User: The site on this target, a HicB family antitoxin from a type II toxin-antitoxin system in Oscillospiraceae, mixes greasy strands with loops bearing polar and charged groups. How can a nanobody suit both?

The target sequence is MIYSYPGCFFQRPDGKYCVVFSDLNNLAAFGSSFDQALANAVNLLAGYIYNLIMKKERIPEPSDIQTLRPYVGDGYSRAFFQTVNVDVDEYAKYYYNSKTEATVTLPRWLEEYARREQIDISAVIQAYLTERYNKQHTVG

The starting binder is DVQLQESGGGLVQAGGSLRLSCAASGSISSFIIMGWWRQAPGKEREFVARIMGGENTTLADSVKGRFTISIDSAENTLALQMNRLKPEDTAVYYCFAFDFENYWGQGTQVTVSS

The two are predicted to dock like this:
Amino acid sequence: MIYSYPGCFFQRPDGKYCVVFSDLNNLAAFGSSFDQALANAVNLLAGYIYNLIMKKERIPEPSDIQTLRPYVGDGYSRAFFQTVNVDVDEYAKYYYNSKTEATVTLPRWLEEYARREQIDISAVIQAYLTERYNKQHTVG
Amino acid sequence: DVQLQESGGGLVQAGGSLRLSCAASGSISSFIIMGWWRQAPGKEREFVARIMGGENTTLADSVKGRFTISIDSAENTLALQMNRLKPEDTAVYYCFAFDFENYWGQGTQVTVSS
């Protein structure tokens, strides 16, 4: 799924290059060049949208870039707007290969059963959630 | 060390108008984004309006056509003109400014009676 938002690109007075997404709660990325700031902005945007999807929160509508003026105020320079596109499904694949921790609470008898049987609780949870996720993506 | 001070809140009857102002301790032209958010009792703070670079305005769908956001550079103030007020607009209204740091005012109460 491709998501597109206008990013405001400009240079701060301290020389850093910036991309700001005013439609997405002023999400901001930085770099030592516009290319680096864009690369960081792509990753940051994809993660932000992915998190909204996972939380089932409303995804803000992008502003119409044709209505935006290339000005960000005094002390900032080289301002322009450019659409930043992200493939959130590709981001999800990359993020899937990283690990995070979650804490679960089990009734004592169930925890003891799992431990006695040498059941890997993490593997059970991953298998079930992966199956549910895949059903949502295999609509015929 | 930025301070934002709202004014112009109060009690108004439905259909009436109010104009909120926000004075900044520093030059408002140094902020990338300024805006207004509001919080009704028992609800989460919600976006109302923003202005980027003094020119690019965005309004929440619930207030489009009724509210107008503007900057008065001469007075160094941000304004929110609120017309055709409804009881649903009752909230504490916060001035907001962004320059990679978030700055909030103390809030001003707007109450719209039926």

Expert: It has to cover nonpolar surface while finding partners for the polar groups it buries. Every structure and binding effect here is a model's prediction, not an experimental finding. Numbering is sequential along each chain, with no antibody scheme. Mutations are always in the binder, and each design is built on and compared with the best design so far.

User: What comes of Ile33 to Leu, Arg50 to Lys and Asn102 to Gln?

Expert: The predicted effect is negative. In CDR1, Ile33 rests against target Ser22 and Asn26. In CDR2, Arg50 hydrogen-bonds to the target's Ser22 backbone and forms a salt bridge with its Asp23. Asn102, in CDR3, has no lasting contact. The variant cannot be placed reliably, and no single mutation can be blamed.

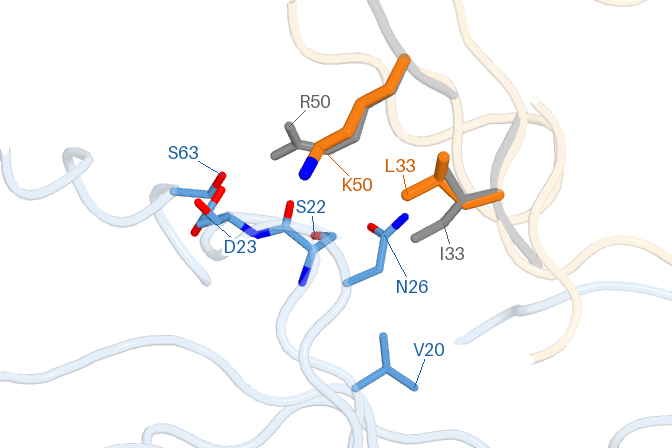
Arg50 to Lys and Ile33 to Leu are overlaid on the earlier pose near target Ser22, Asp23 and Asn26, with old side chains gray, new ones orange and target residues blue. The close-ups each come from a single predicted structure, whose polar contacts are dashed; only those that persist from model to model count as bonds in the text.

User: And Met52 to Ile with Gly53 to Met, in CDR2?

Expert: This pair has a negative predicted effect. Met52 lies against target Cys8, Val20 and Phe81, while Gly53 only grazes target Tyr71, Val72 and Gly73. The mutations add branching and bulk, but the resulting pose is too uncertain to interpret.

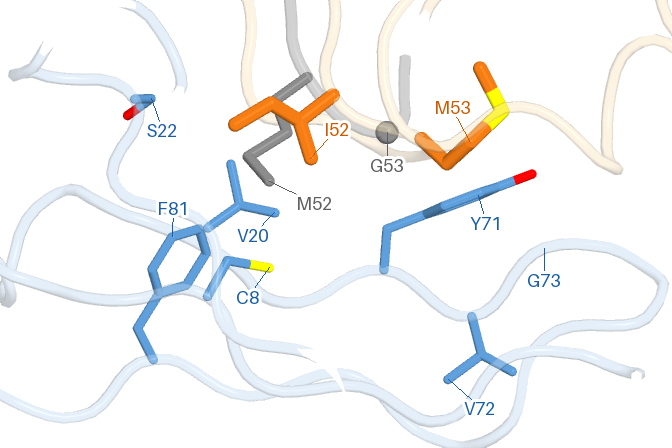
Met52 to Ile and Gly53 to Met are shown near target Cys8, Val20, Tyr71 and Phe81.

User: What about Met52 to Ile, Gly53 to Met and Asn102 to Gln together?

Expert: The predicted effect is positive, and all three are carried forward. The pose shifts. Ile52 retains target Cys8, while Met53 settles among target Cys8, Tyr71, Ala79, Phe80 and Phe81, a nonpolar patch suited to its flexible chain. Gln102 reaches target Val139 and hydrogen-bonds to the Gly140 backbone. Binder Ile33 moves to target Val20, and Arg50 loses its salt bridge.

Only Gln102 separates this design from the previous one, so its longer reach may secure the new pose, although it does not rescue the first design.

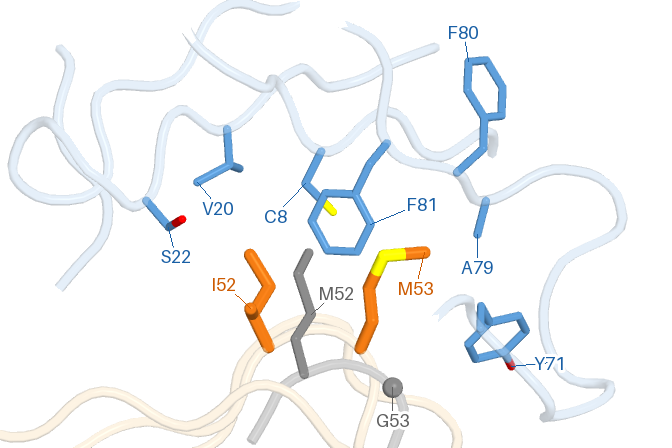
Gly53 to Met and Met52 to Ile appear with target Cys8, Tyr71, Ala79, Phe80 and Phe81.

User: How do Ser30 to Lys and Phe96 to Gly fare?

Expert: Their predicted effect is strongly negative. Ser30 in CDR1 makes a backbone hydrogen bond with target Tyr76, and Phe96 in CDR3 leans on target Val139 and Gly140. No dependable pose remains. Removing the ring plausibly costs packing, but the new lysine could also contribute.

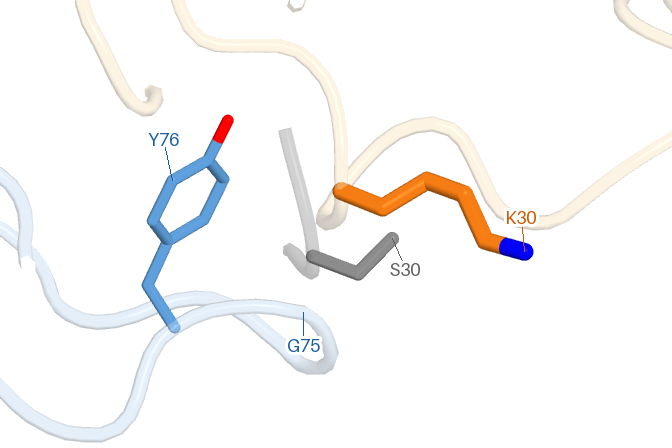
Ser30 to Lys is shown beside target Gly75 and Tyr76.

User: What does Arg50 to Lys do alone?

Expert: It has a large negative predicted effect. Arg50 now touches target Ser22 and Asn26, hydrogen-bonding to the former's backbone and to the latter. Lysine keeps the charge but is shorter, with fewer donors. In this setting that may be insufficient, as the model finds no trustworthy arrangement.

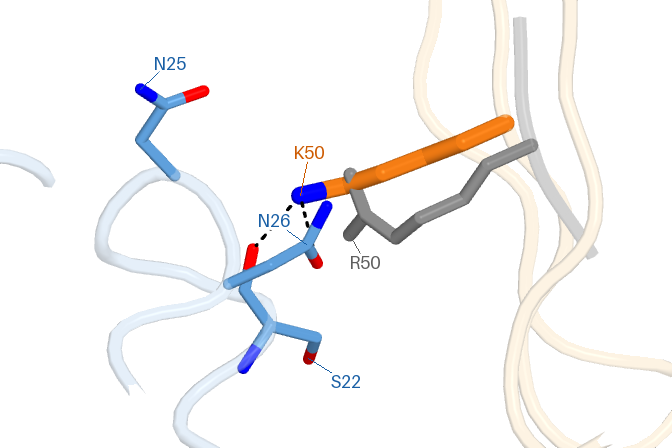
Arg50 to Lys appears with target Ser22, Asn25 and Asn26.

User: And Phe100 to Leu, in CDR3?

Expert: Strongly negative, by prediction. The ring nestles among target Phe10, Arg12, Lys16, Tyr17, Cys18 and Phe30. With leucine the binder has no settled position, which suggests that this pocket favors a broad, flat ring over a smaller greasy group.

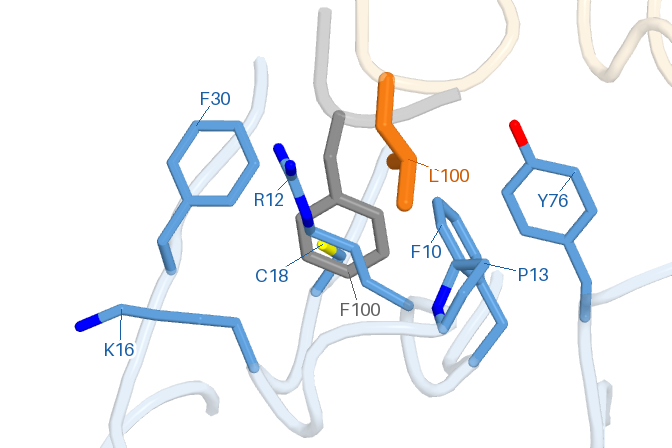
Phe100 to Leu is shown among target Phe10, Arg12, Lys16, Cys18 and Phe30.

User: Suppose Phe31 goes to Ile, Ile32 to Pro and Phe96 to Val.

Expert: The predicted effect is heavily negative, and the pose becomes uncertain. Phe31 has no persistent partner, but its CDR1 neighbor Ile32 contacts target Phe10 and Tyr76. Proline could distort that loop, and valine offers target Val139 and Gly140 less surface than Phe96 does. These possibilities cannot be separated.

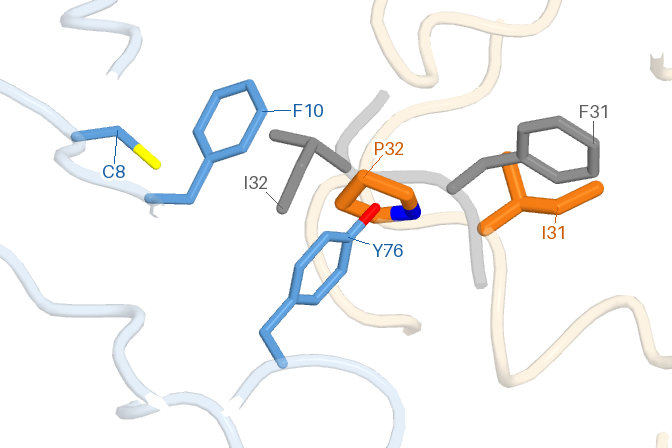
Ile32 to Pro and Phe31 to Ile are overlaid on the earlier pose near target Cys8, Phe10 and Tyr76.

User: What happens with Arg50 to Glu?

Expert: The predictions show a large negative effect, with no credible placement. Glutamate reverses the charge and cannot donate hydrogen bonds, so it is probably a poor partner for the target's Ser22 backbone and Asn26.

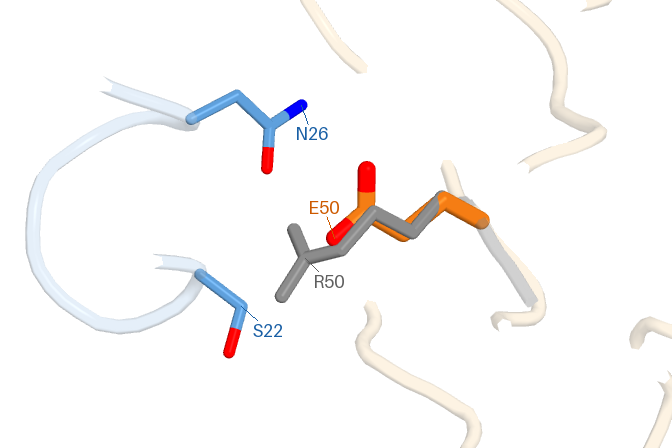
Arg50 to Glu is overlaid on the earlier pose beside target Ser22 and Asn26.

User: And Ile33 to Leu by itself?

Expert: Its predicted effect is positive, so Leu33 is kept. The side chain trades target Val20 for Asn26, and binder Ser29 and Ile32 gain backbone hydrogen bonds with target Tyr71 and Tyr76, respectively. Moving the branch away from the backbone may let CDR1 seat better in this pose. The first design includes the same mutation, but with different companions and a different starting pose.

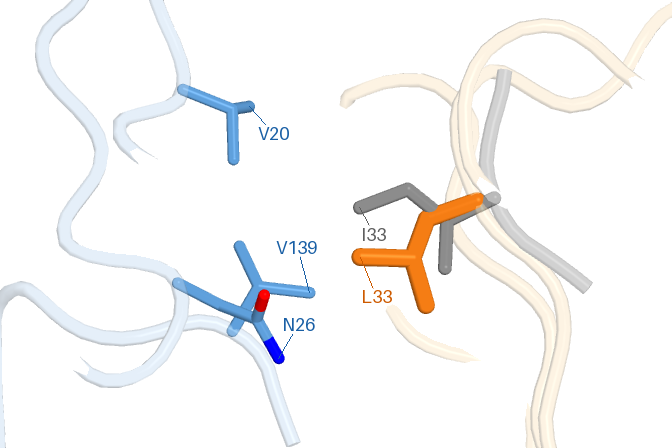
Ile33 to Leu appears with target Val20, Asn26 and Val139.

User: What about Phe31 to Tyr and Phe98 to Tyr?

Expert: Together they have a strongly negative predicted effect. Phe31 just brushes target Tyr76, whereas Phe98 in CDR3 sits against target Cys18, Phe30 and Val139. A hydroxyl could be costly in those nonpolar surroundings, though no reliable pose shows which tyrosine matters.

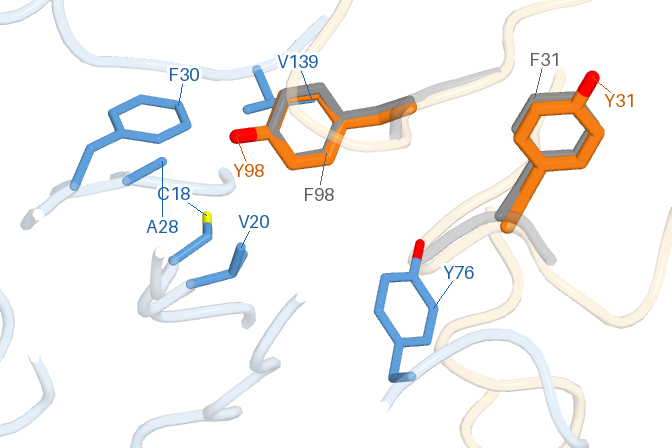
Phe98 to Tyr and Phe31 to Tyr are overlaid on the earlier pose near target Cys18, Phe30, Tyr76 and Val139.

User: How about Leu33 to Asn, Phe96 to Trp and Asp99 to Tyr?

Expert: The effect is predicted to be sharply negative, leaving the binder's position unresolved. Leu33, next to target Asn26, turns polar, and the ring facing target Val139 and Gly140 grows. Asp99 in CDR3, which touches and hydrogen-bonds to target Tyr76, loses its carboxylate. Any of these could be responsible.

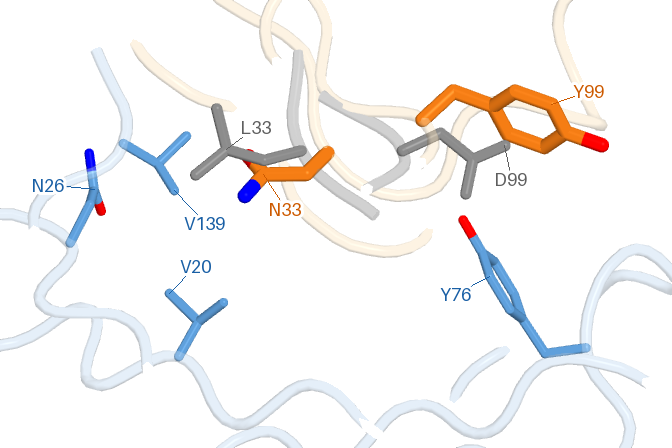
Asp99 to Tyr and Leu33 to Asn are overlaid on the earlier pose near target Asn26 and Tyr76.

User: And Ile32 to Thr with Asp99 to Asn?

Expert: A large negative effect is predicted, without a usable pose. Both original residues contact and hydrogen-bond to target Tyr76, Ile32 through the backbone. Threonine offers less nonpolar surface to target Phe10, and asparagine is a weaker acceptor than aspartate, so either might loosen this region.

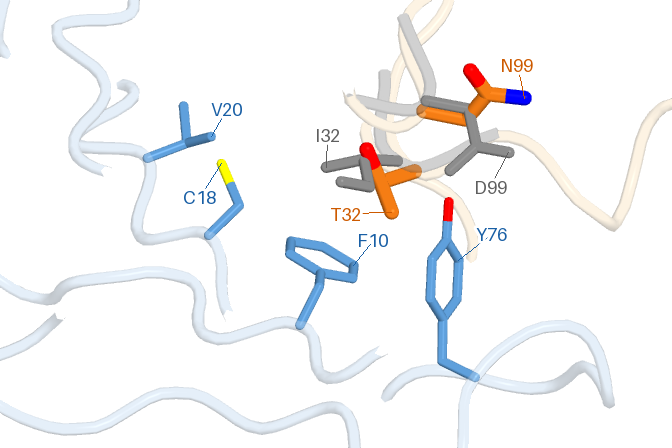
Ile32 to Thr and Asp99 to Asn are overlaid on the earlier pose near target Phe10 and Tyr76.

User: What follows from Asn56 to Ser and Phe98 to Ala?

Expert: The predicted effect is very negative. Asn56 in CDR2 touches target Leu68, Arg69 and Phe81 and hydrogen-bonds to the Arg69 backbone. Serine may fall short of these, while alanine removes the ring facing target Cys18, Phe30 and Val139. The variant's placement is too doubtful to say more.

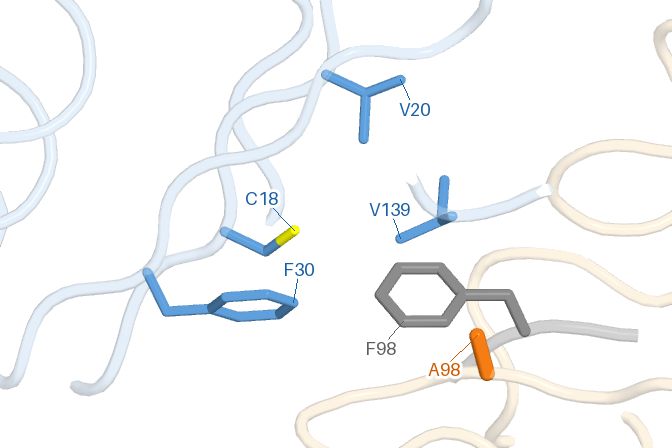
Phe98 to Ala is shown with target Cys18, Val20, Phe30 and Val139.

User: What does Arg50 to Lys do now that Leu33 is present?

Expert: Its predicted effect is again strongly negative. Arg50 still bonds to the target's Ser22 backbone and Asn26, and the lysine version has no convincing pose. Leu33 does not make this exchange tolerable.

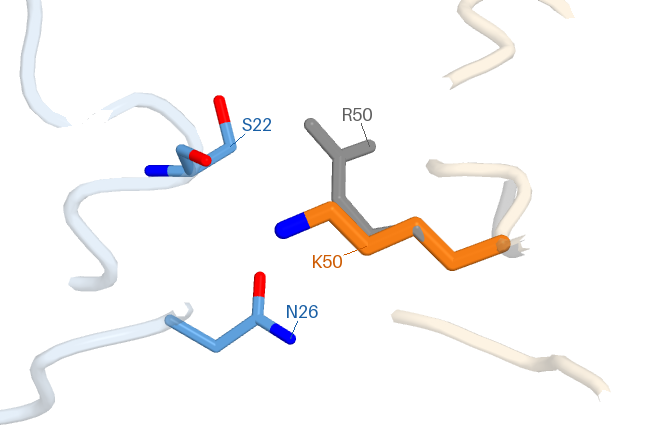
Arg50 to Lys is overlaid on the earlier pose next to target Ser22 and Asn26.

User: And Arg50 to Lys with Glu55 to Gln?

Expert: The predicted effect is strongly positive, and both are carried forward. Lys50 keeps the bonds to the target's Ser22 backbone and Asn26 and adds one to the Ser22 side chain. Gln55, in CDR2, gives up the salt bridge with target Arg69 but stays against it and hydrogen-bonds to the target's Pro70 backbone. Binder Ile32 and Asp99 lose their hydrogen bonds to target Tyr76.

Gln55 is the only difference from the previous design. Its amide can donate to a backbone carbonyl, which glutamate cannot, and this may steady CDR2 enough for lysine to fit. Gln55 is not tested alone, so whether lysine adds anything is unknown.

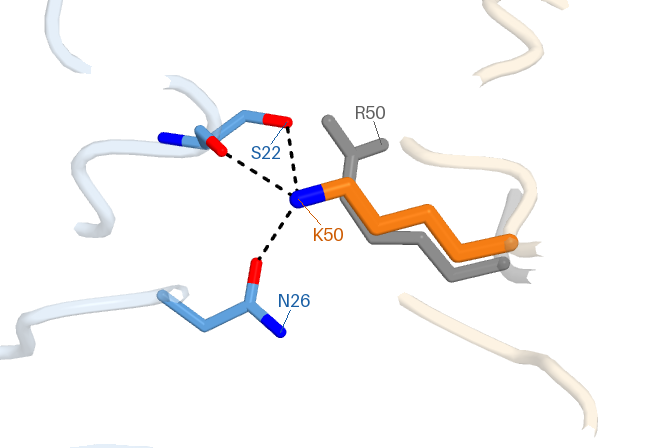
Arg50 to Lys is shown with target Ser22 and Asn26.

User: What about Phe98 to Gly?

Expert: The predicted effect is negative, and large. Glycine leaves no side chain against target Cys18, Phe30 and Val139, and the complex cannot be modelled with confidence. This lone mutation points to Phe98 as an anchor, though added loop flexibility may also count.

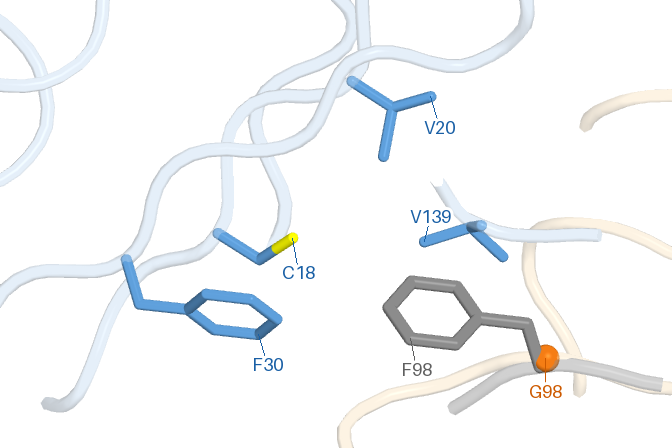
Phe98 to Gly is overlaid on the earlier pose among target Cys18, Phe30 and Val139.

User: And Met53 to Gly, Gln55 to Gly and Thr58 to Asn, all in CDR2?

Expert: These have a strongly negative predicted effect. Gly53 only skims target Tyr71 and Phe81, vacating the patch that methionine fills. Gly55 hardly reaches target Arg69 and loses the bond to Pro70. Asn58 hydrogen-bonds to target Ser22, which threonine merely grazes, and binder Asn56 gains contact with target Leu68, but these gains apparently cannot offset the losses.

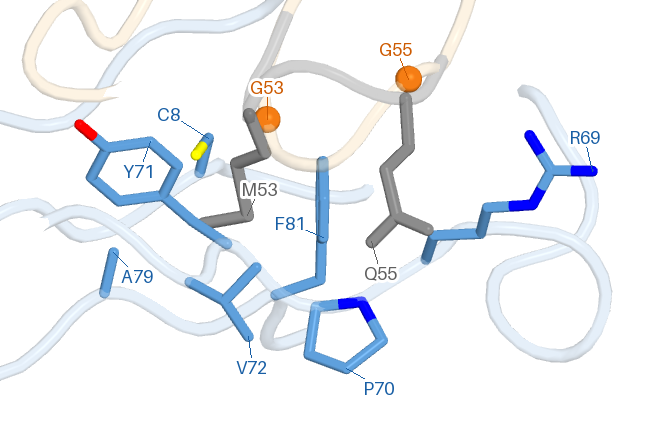
Met53 to Gly and Gln55 to Gly appear with target Cys8, Arg69, Pro70, Tyr71 and Phe81.

User: How do Phe31 to Val, Phe98 to Trp and Phe100 to Met fare?

Expert: Their predicted effect is deeply negative, with no clear pose. Phe31 lacks a stable contact, so the other mutations are likelier causes. Tryptophan may crowd target Cys18, Phe30 and Val139, and methionine, like leucine, offers no ring to the pocket around target Phe10 and Arg12.

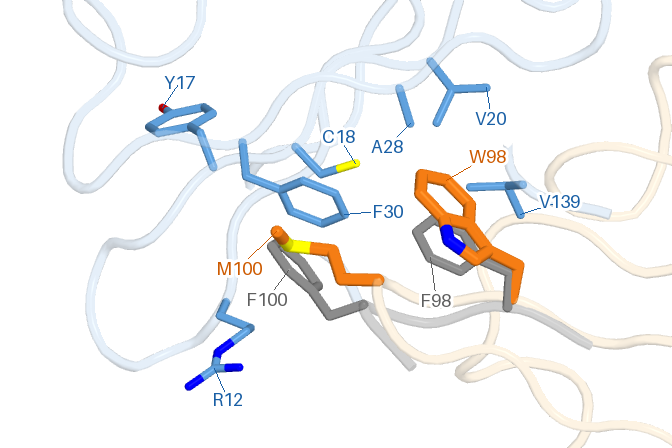
Phe100 to Met and Phe98 to Trp are overlaid on the earlier pose near target Arg12, Cys18, Phe30 and Val139.

User: Which design is best overall, and what does this target want?

Expert: The best carries Leu33, Lys50, Ile52, Met53, Gln55 and Gln102. Its predicted improvement over the start is large, and its interface is modelled with confidence.

Its sequence is DVQLQESGGGLVQAGGSLRLSCAASGSISSFILMGWWRQAPGKEREFVAKIIMGQNTTLADSVKGRFTISIDSAENTLALQMNRLKPEDTAVYYCFAFDFEQYWGQGTQVTVSS

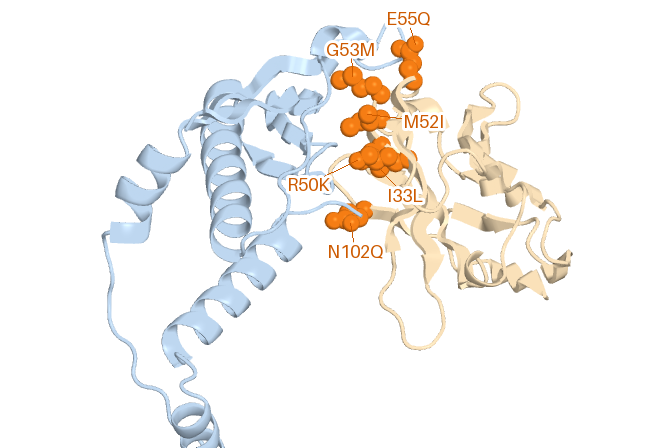
The final complex is shown with the target pale blue, the binder pale orange and side chains that differ from the start as orange spheres.

The predictions favor phenylalanine at binder positions 98 and 100, covering the strand surface around target Cys18 and Phe30. These have the clearest support from single mutations. They also favor nonpolar Ile32, Ile52 and Met53 around target Cys8, and leucine at binder position 33. The target's end, at Val139 and Gly140, is held by binder Phe96 and Gln102, with framework Trp37 and Trp104 alongside.

At the polar edges, the predictions favor hydrogen-bond donors: binder Lys50 for target Ser22 and Asn26, and the amides of binder Gln55 and Asn56 for the target backbone at Pro70 and Arg69. Neither starting salt bridge needs to survive. They argue against shrinking the CDR3 rings, putting an acid at position 50, or using Lys50 while Glu55 remains. With less certainty, because the mutations come in groups, they also disfavor enlarging those rings or stripping positions 53 and 55 to glycine.